Client: The target is a DUF1320 domain-containing protein from Paenibacillaceae.

Target sequence: MYCTIDDLLGQIDKSKLIELTNDRENPAVDENGQEIIHEGNANSAIDAATAVVNTYIAMRYPVPLSPVPKIVNKLTADIAIYNLFTRHYNDEDNVFTRRYRDAIKLLEKIAADEVKLSANESAIRAYARPKVYGEDFRRMYD

Starting minibinder: SRRPKAMNYLDKDGKLDISKLREEFPDPFEEAVEAISKKIGSIDDPYFLVRFFTEAMRVYLKEKRGLSDEEIDDILYED

Here is the predicted structure of the unmutated complex.
């Protein structure tokens, strides 16, 4: 996973995350019956977001990334929140959709080698040699 | 806005029907459908599965087949 539930709270307020992670049936509740963040649904959204990020990143870098660059953490959080949002809403004129589209645009630039991940750049370059990129991607689509 | 075509291929258990996806995306795209299907394993939410499949197909069509965004959208989404 490239982010945690705490990382989601850096991008969205808690009351909205509670709303987006809970379904009408079987909400996560505390001992007083008040809704709380549904951690299972939040983690599922993060796992799916991580898979999307890796599809793009694997073009240039060995996956999984370690350490996780801050920009990748943010992209993953934005995609995870969008995953949760679209289970409930279908409008496109909102901040979550805009953050998602911006995240995908940046991932496309990383996959095209127009943007490089800057955290520990020397180590990333050593792990991301063309053989690793091409073989991982080609095997995915072979 | 536009609905991903892969939404039509969720089975009763909320999993993608890979046989039917291969029919929707025949040669030369069938290899991509097969490769992507092997990566779905841990994703359990049906909407997250469709998003992952659709984005992975987008990467394939753009990077391996050189298609434009408009061509990709016509392949992956309903009118």
């Amino acid at each position: 996973m490239y982010c945690t539930i705490d990382d989601l709270l850096g991008q969205i307020d808690k009351s909205k995350l509670i709303e987006l992670t809970n379904d009408r049936e079987n909400p996560a509740v505390d001992e007083n019956g008040q809704e709380i963040i549904h951690e299972g649904n939040a983690n599922s959204a993060i796992d799916a977001a991580t898979a999307v990020v890796n599809t793009y990143i694997a073009m240039r870098y060995p996956v999984p990334l370690s350490p996780v660059p801050k920009i990748v953490n943010k992209l993953t959080a934005d995609i995870a929140i969008y995953n949760l949002f679209t289970r409930h809403y279908n409008d496109e004129d909102n901040v979550f959709t805009r953050r998602y589209r911006d995240a995908i645009k940046l991932l496309e630039k990383i996959a095209a080698d127009e943007v490089k991940l800057s955290a520990n750049e020397s180590a990333i370059r050593a792990y991301a040699r063309p053989k690793v990129y091409g073989e991982d991607f080609r095997r995915m689509y072979d | 806005s536009r609905r991903p075509k892969a939404m039509n291929y969720l089975d009763k258990d909320g999993k993608l029907d890979i046989s039917k996806l291969r029919e929707e995306f025949p040669d030369p795209f069938e290899e991509a459908v097969e490769a992507i299907s092997k990566k779905i394993g841990s994703i359990d939410d049906p909407y997250f599965l469709v998003r992952f499949f659709t984005e992975a197909m987008r990467v394939y069509l753009k990077e391996k087949r050189g298609l434009s965004d408009e061509e990709i959208d016509d392949i992956l989404y309903e009118d």

Consultant: Every structure and verdict on binding here is a prediction, with no experiment behind it.

Client: Is the binder mutation F48Y harmful or helpful to the complex?

Consultant: Very helpful, by prediction, and it becomes the running best. Either ring, on binder helix 4, lies against target S44, A45, A48, N83 and R87. The hydroxyl may suit this partly polar patch, though no new hydrogen bond appears. Elsewhere, binder A56 and E63 pick up target T55 and A112 respectively, while binder R51 stops packing against target T86.

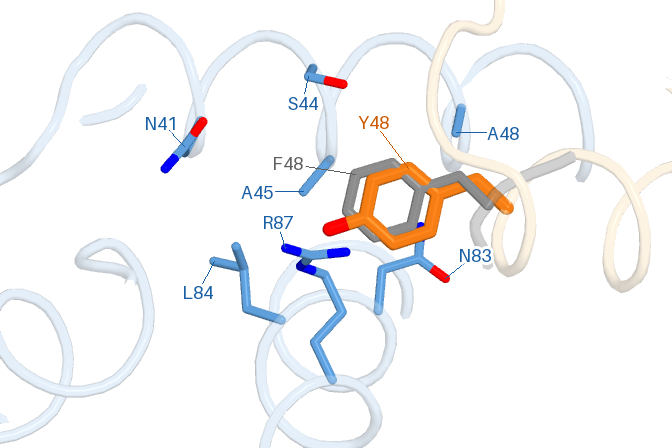
F48Y beside target S44, A45, A48, N83 and R87, with the old side chain gray, the new one orange and target residues blue. Each close-up shows one of several predicted models, with close polar atoms joined by dashes; the text goes by what most predictions agree on, which may be fewer bonds.

Client: Is D44K worth synthesizing if my goal is tighter binding?

Consultant: No, it is predicted to bind far worse, so D44 stays. This loop aspartate hydrogen-bonds to target S44, and with lysine the binder cannot be placed reliably. A long, positive side chain is probably a poor substitute for a short acceptor.

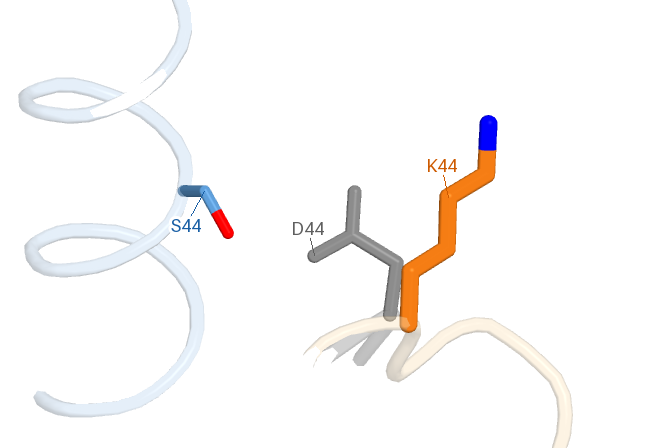
D44K laid onto the earlier design's pose, with target S44.

Client: In which direction does Y47E push binding?

Consultant: Sharply downward in the prediction. Y47, on binder helix 4, has no steady target contact in the running best, yet the variant has no dependable bound arrangement. Contacts don't explain this; another negative charge near binder D44 and D45 may be unfavorable.

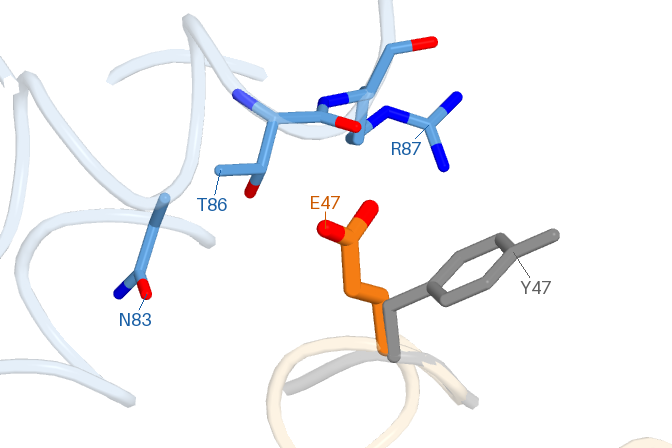
Y47E laid onto the earlier design's pose, with target N83, T86 and R87.

Client: Is K39R expected to keep, gain or lose binding?

Consultant: It is expected to lose a great deal, despite preserving the charge. Neither side chain at this helix 3 position holds onto the target in this round, so the cause is unclear.

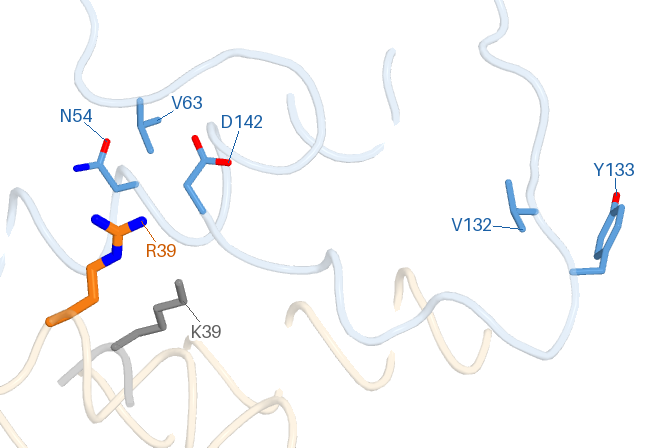
K39R with target N54, V63, V132, Y133 and D142.

Client: Does E63F harm or help the complex?

Consultant: It is predicted to help, making F48Y+E63F the running best. The helix 4 glutamate touches target M59, A111 and A112 and forms a salt bridge with target R60. Phenylalanine gives up the bridge, keeps the other partners and adds target E108, while binder A56 loses target T55. Covering this largely nonpolar patch seems worth more than the charge pair.

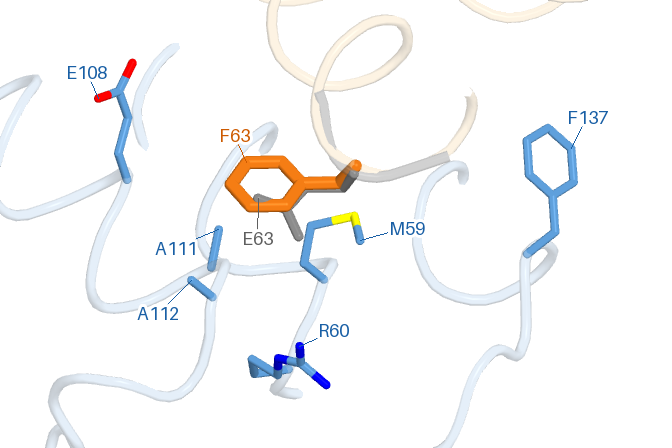
E63F with target M59, R60, E108, A111 and A112.

Client: Would L16P be worth making for tighter binding?

Consultant: No, its computed binding is far worse. Neither residue in this binder loop engages the target, but contacts shift around target M140, Y141 and D142, and binder D44 loses its bond to target S44. Proline's restricted backbone may disturb the fold and act from a distance.

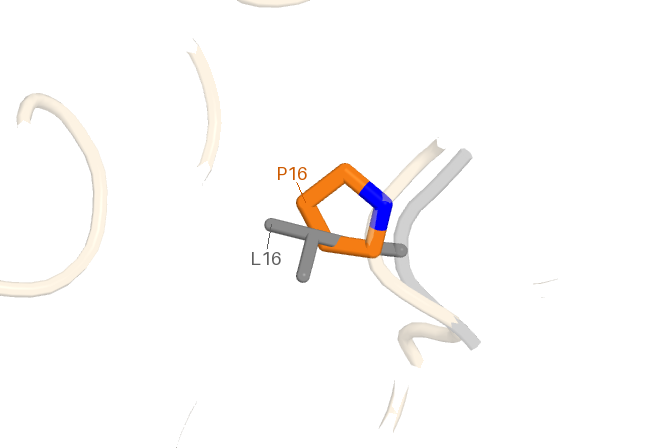
L16P, with no target residue close enough to draw.

Client: Which way does K64Y move binding?

Consultant: Nowhere much, by prediction, so K64 stays. The helix 4 lysine rests against target F137. Tyrosine also reaches target M59, D136 and M140, while binder I43 loses target A48. Touching more residues does not necessarily improve a design.

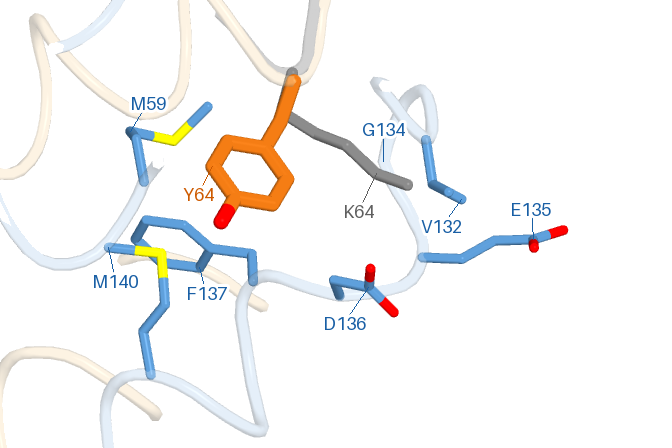
K64Y with target M59, D136, F137 and M140.

Client: Should I expect V59R to keep, gain or lose binding?

Consultant: Expect a large loss. The helix 4 valine nestles among target T55, Y56, M59 and M140. Arginine hydrogen-bonds to the target's T55 backbone but loses its M140, and the bonds from binder S1 to target E92 and binder D44 to target S44 disappear. The site probably accommodates a long, charged side chain poorly.

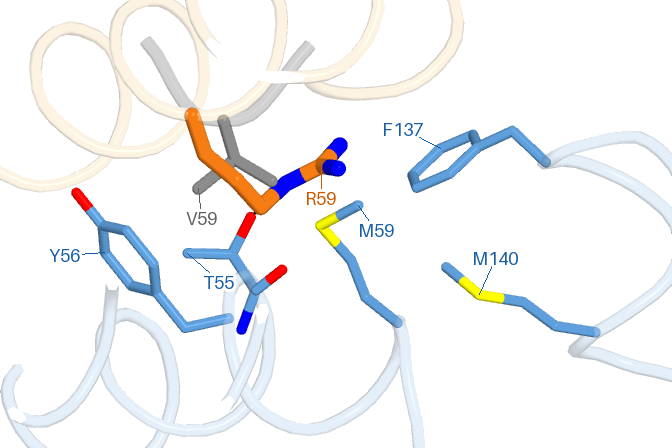
V59R with target T55, Y56, M59 and M140.

Client: Is K64R harmful or helpful?

Consultant: Neither; it is predicted to be roughly neutral and is not carried forward. Arginine exchanges contact with target F137 for a graze of target M59, and binder A35 and K39 lose target Y141. As with tyrosine, position 64 appears tolerant.

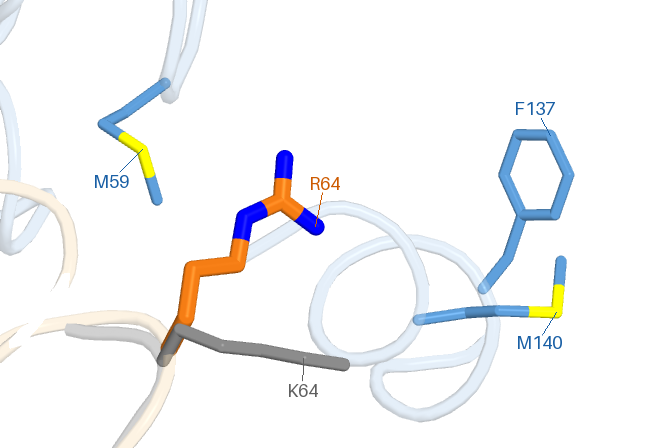
K64R with target M59, F137 and M140.

Client: Does R51W merit synthesis for a tighter complex?

Consultant: Probably not; predicted binding looks unchanged, and R51 stays. The helix 4 arginine lies against target Y82 and Y100 and hydrogen-bonds to target N83 and T86. Tryptophan instead meets the target's A48, A49, V52, I79 and N83 and bonds to its Y100. Binder Y47 gains a bond to target T86, while binder S1 and D44 lose their hydrogen bonds. The gains and losses may cancel.

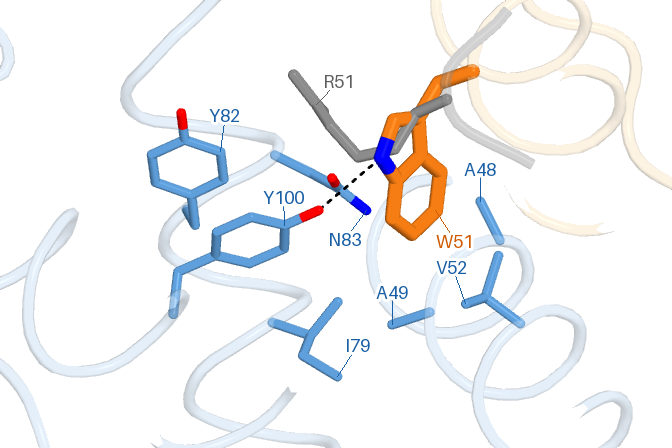
R51W with target A48, V52, I79, Y82, N83 and Y100.

Client: In which direction does E55D push binding?

Consultant: Downward, as modelled. Both helix 4 acids touch target V52, but only glutamate hydrogen-bonds to target Y56 and Y100. Aspartate has the same charge and is one carbon shorter, so reach is the likely problem. Binder S1 and D44 also lose their bonds.

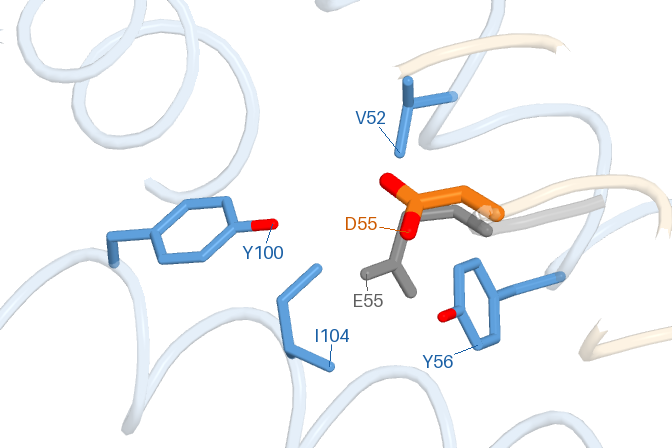
E55D with target V52, Y56 and Y100.

Client: Will V59L keep, gain or lose binding?

Consultant: It is predicted to lose heavily, so valine stays. Leucine retains target T55, Y56 and M59 but, like arginine, misses target M140. Binder A35 and I43 also lose their contacts, although others appear. Since leucine is nonpolar too, size and shape seem to matter here.

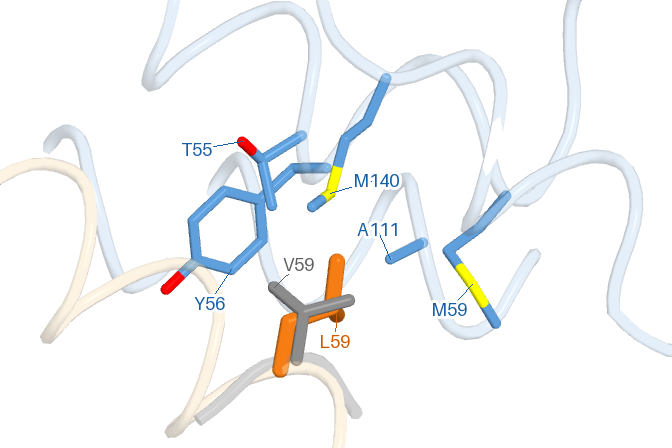
V59L with target T55, Y56, M59 and M140.

Client: Does A35T help or harm the complex?

Consultant: Neither, according to the prediction, and it is not adopted. The helix 3 alanine touches target Y141; with threonine, both this position and binder K39 let go of that ring, apparently at little cost.

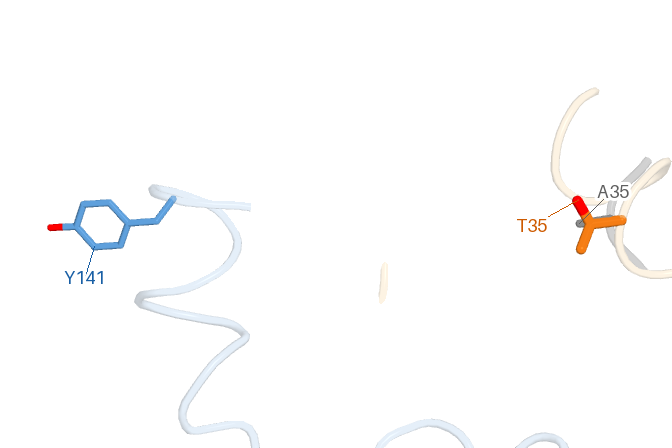
A35T with target Y141.

Client: Is E31K worth synthesizing for tighter binding?

Consultant: Probably not; computed binding is about the same, so the running best stands. The helix 3 glutamate only brushes target F137, and lysine makes no lasting contact, which may be why reversing the charge matters little. Binder A35 and K39 again lose target Y141.

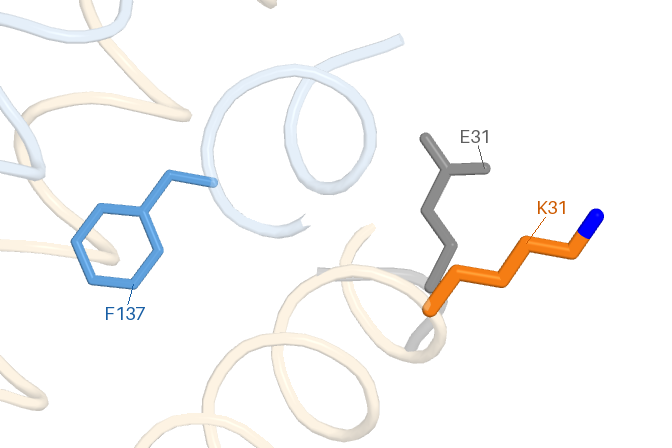
E31K with target F137.

Client: Which way does F63T push binding?

Consultant: Steeply downward, by prediction. Threonine keeps target M59 and finds target Y133, but gives up target E108, A111 and A112. A small polar side chain probably cannot span the patch that the ring covers, and F63 stays.

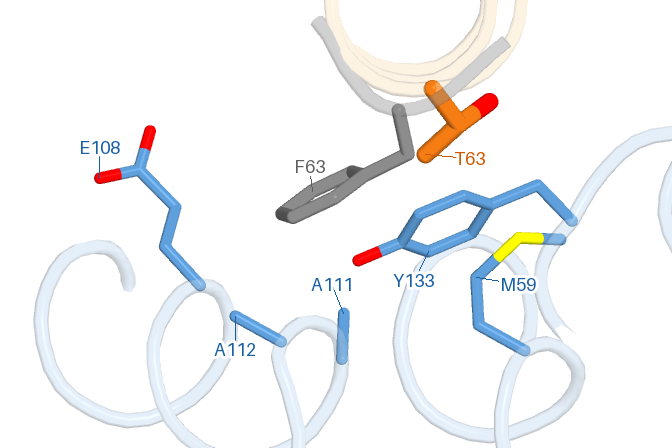
F63T with target M59, E108, A111, A112 and Y133.

Client: Is A35F expected to keep, gain or lose binding?

Consultant: A large loss is expected. Phenylalanine finds no stable partner, and target Y141 slips away from binder positions 35 and 39. Threonine loses the same contacts harmlessly, so they cannot be the whole explanation; the ring's bulk may disturb how helix 3 sits.

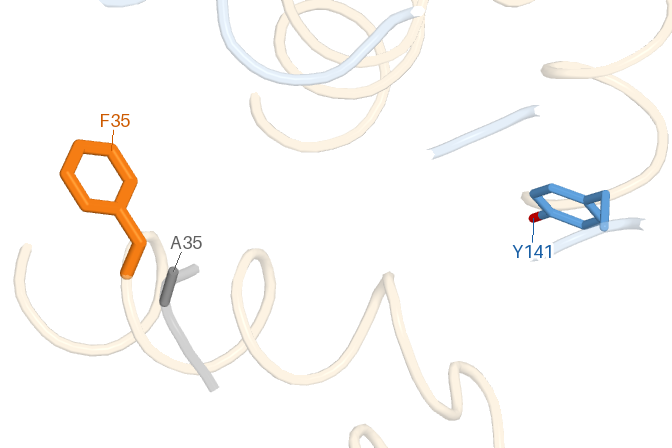
A35F with target Y141.

Client: Is K39N harmful or helpful?

Consultant: Harmful, in the prediction. In the current running best, the lysine lies along target Y141 and D142, while asparagine holds neither. Length and positive charge may suit that acidic neighbor, but arginine has both and fares badly in its earlier round, so they seem insufficient.

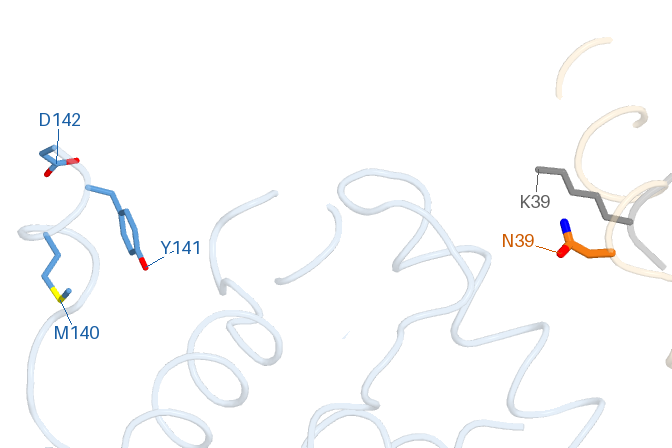
K39N with target M140, Y141 and D142.

Client: Would I43F be worth making to tighten binding?

Consultant: No, it is predicted to bind worse. The loop isoleucine touches target A48. Phenylalanine adds target A51, but neighboring binder D44 loses its bond to target S44, perhaps because the ring displaces the loop.

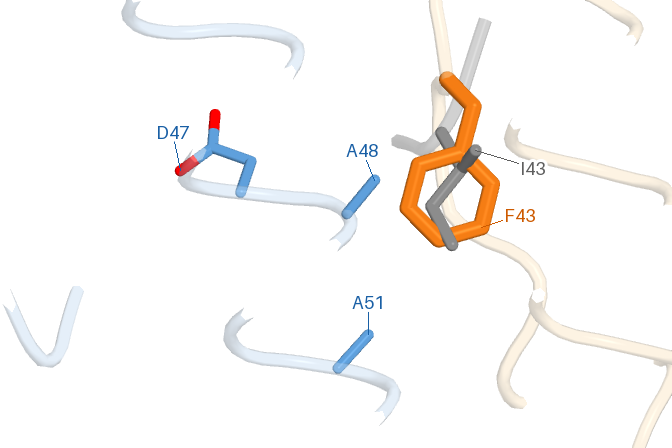
I43F with target D47, A48 and A51.

Client: Which design is best overall?

Consultant: F48Y+E63F, which has a confidently modelled interface and is predicted to bind far better than the start.

Final sequence: SRRPKAMNYLDKDGKLDISKLREEFPDPFEEAVEAISKKIGSIDDPYYLVRFFTEAMRVYLKFKRGLSDEEIDDILYED

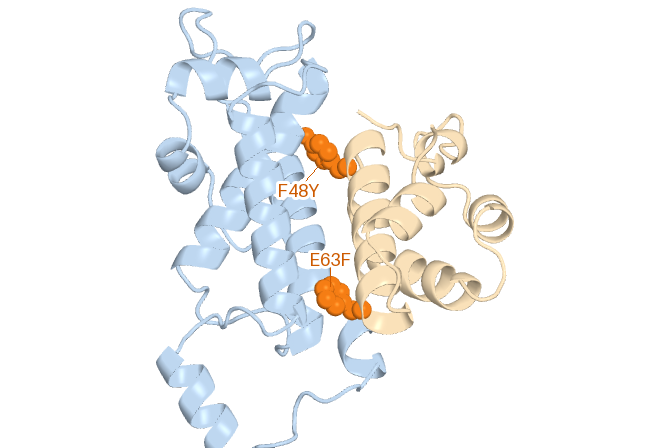
The final complex, with the target pale blue, the binder pale orange and the F48Y+E63F side chains as orange spheres.

Client: What does this target want from a binder?

Consultant: The predictions favor an interface carried by binder helix 4. They prefer tyrosine at 48 against the partly polar patch around target S44, N83 and R87, and phenylalanine at 63 over target M59, A111 and A112. Between these, they favor glutamate at 55, long enough to bond to target Y56 and Y100, and compact valine at 59 against target T55, Y56, M59 and M140. Binder position 51 accepts arginine or tryptophan, and 31 and 64 tolerate the mutations tried.

In support, they favor keeping binder I43 and D44 beside target A48 and S44, a small residue at 35 and lysine at 39. They argue against larger side chains at binder 43 and 59, a bulky ring at 35, shorter side chains at 55 and 63, and lysine at 44. They also disfavor L16P and Y47E, a reminder that a residue without a steady target contact is not necessarily free to change.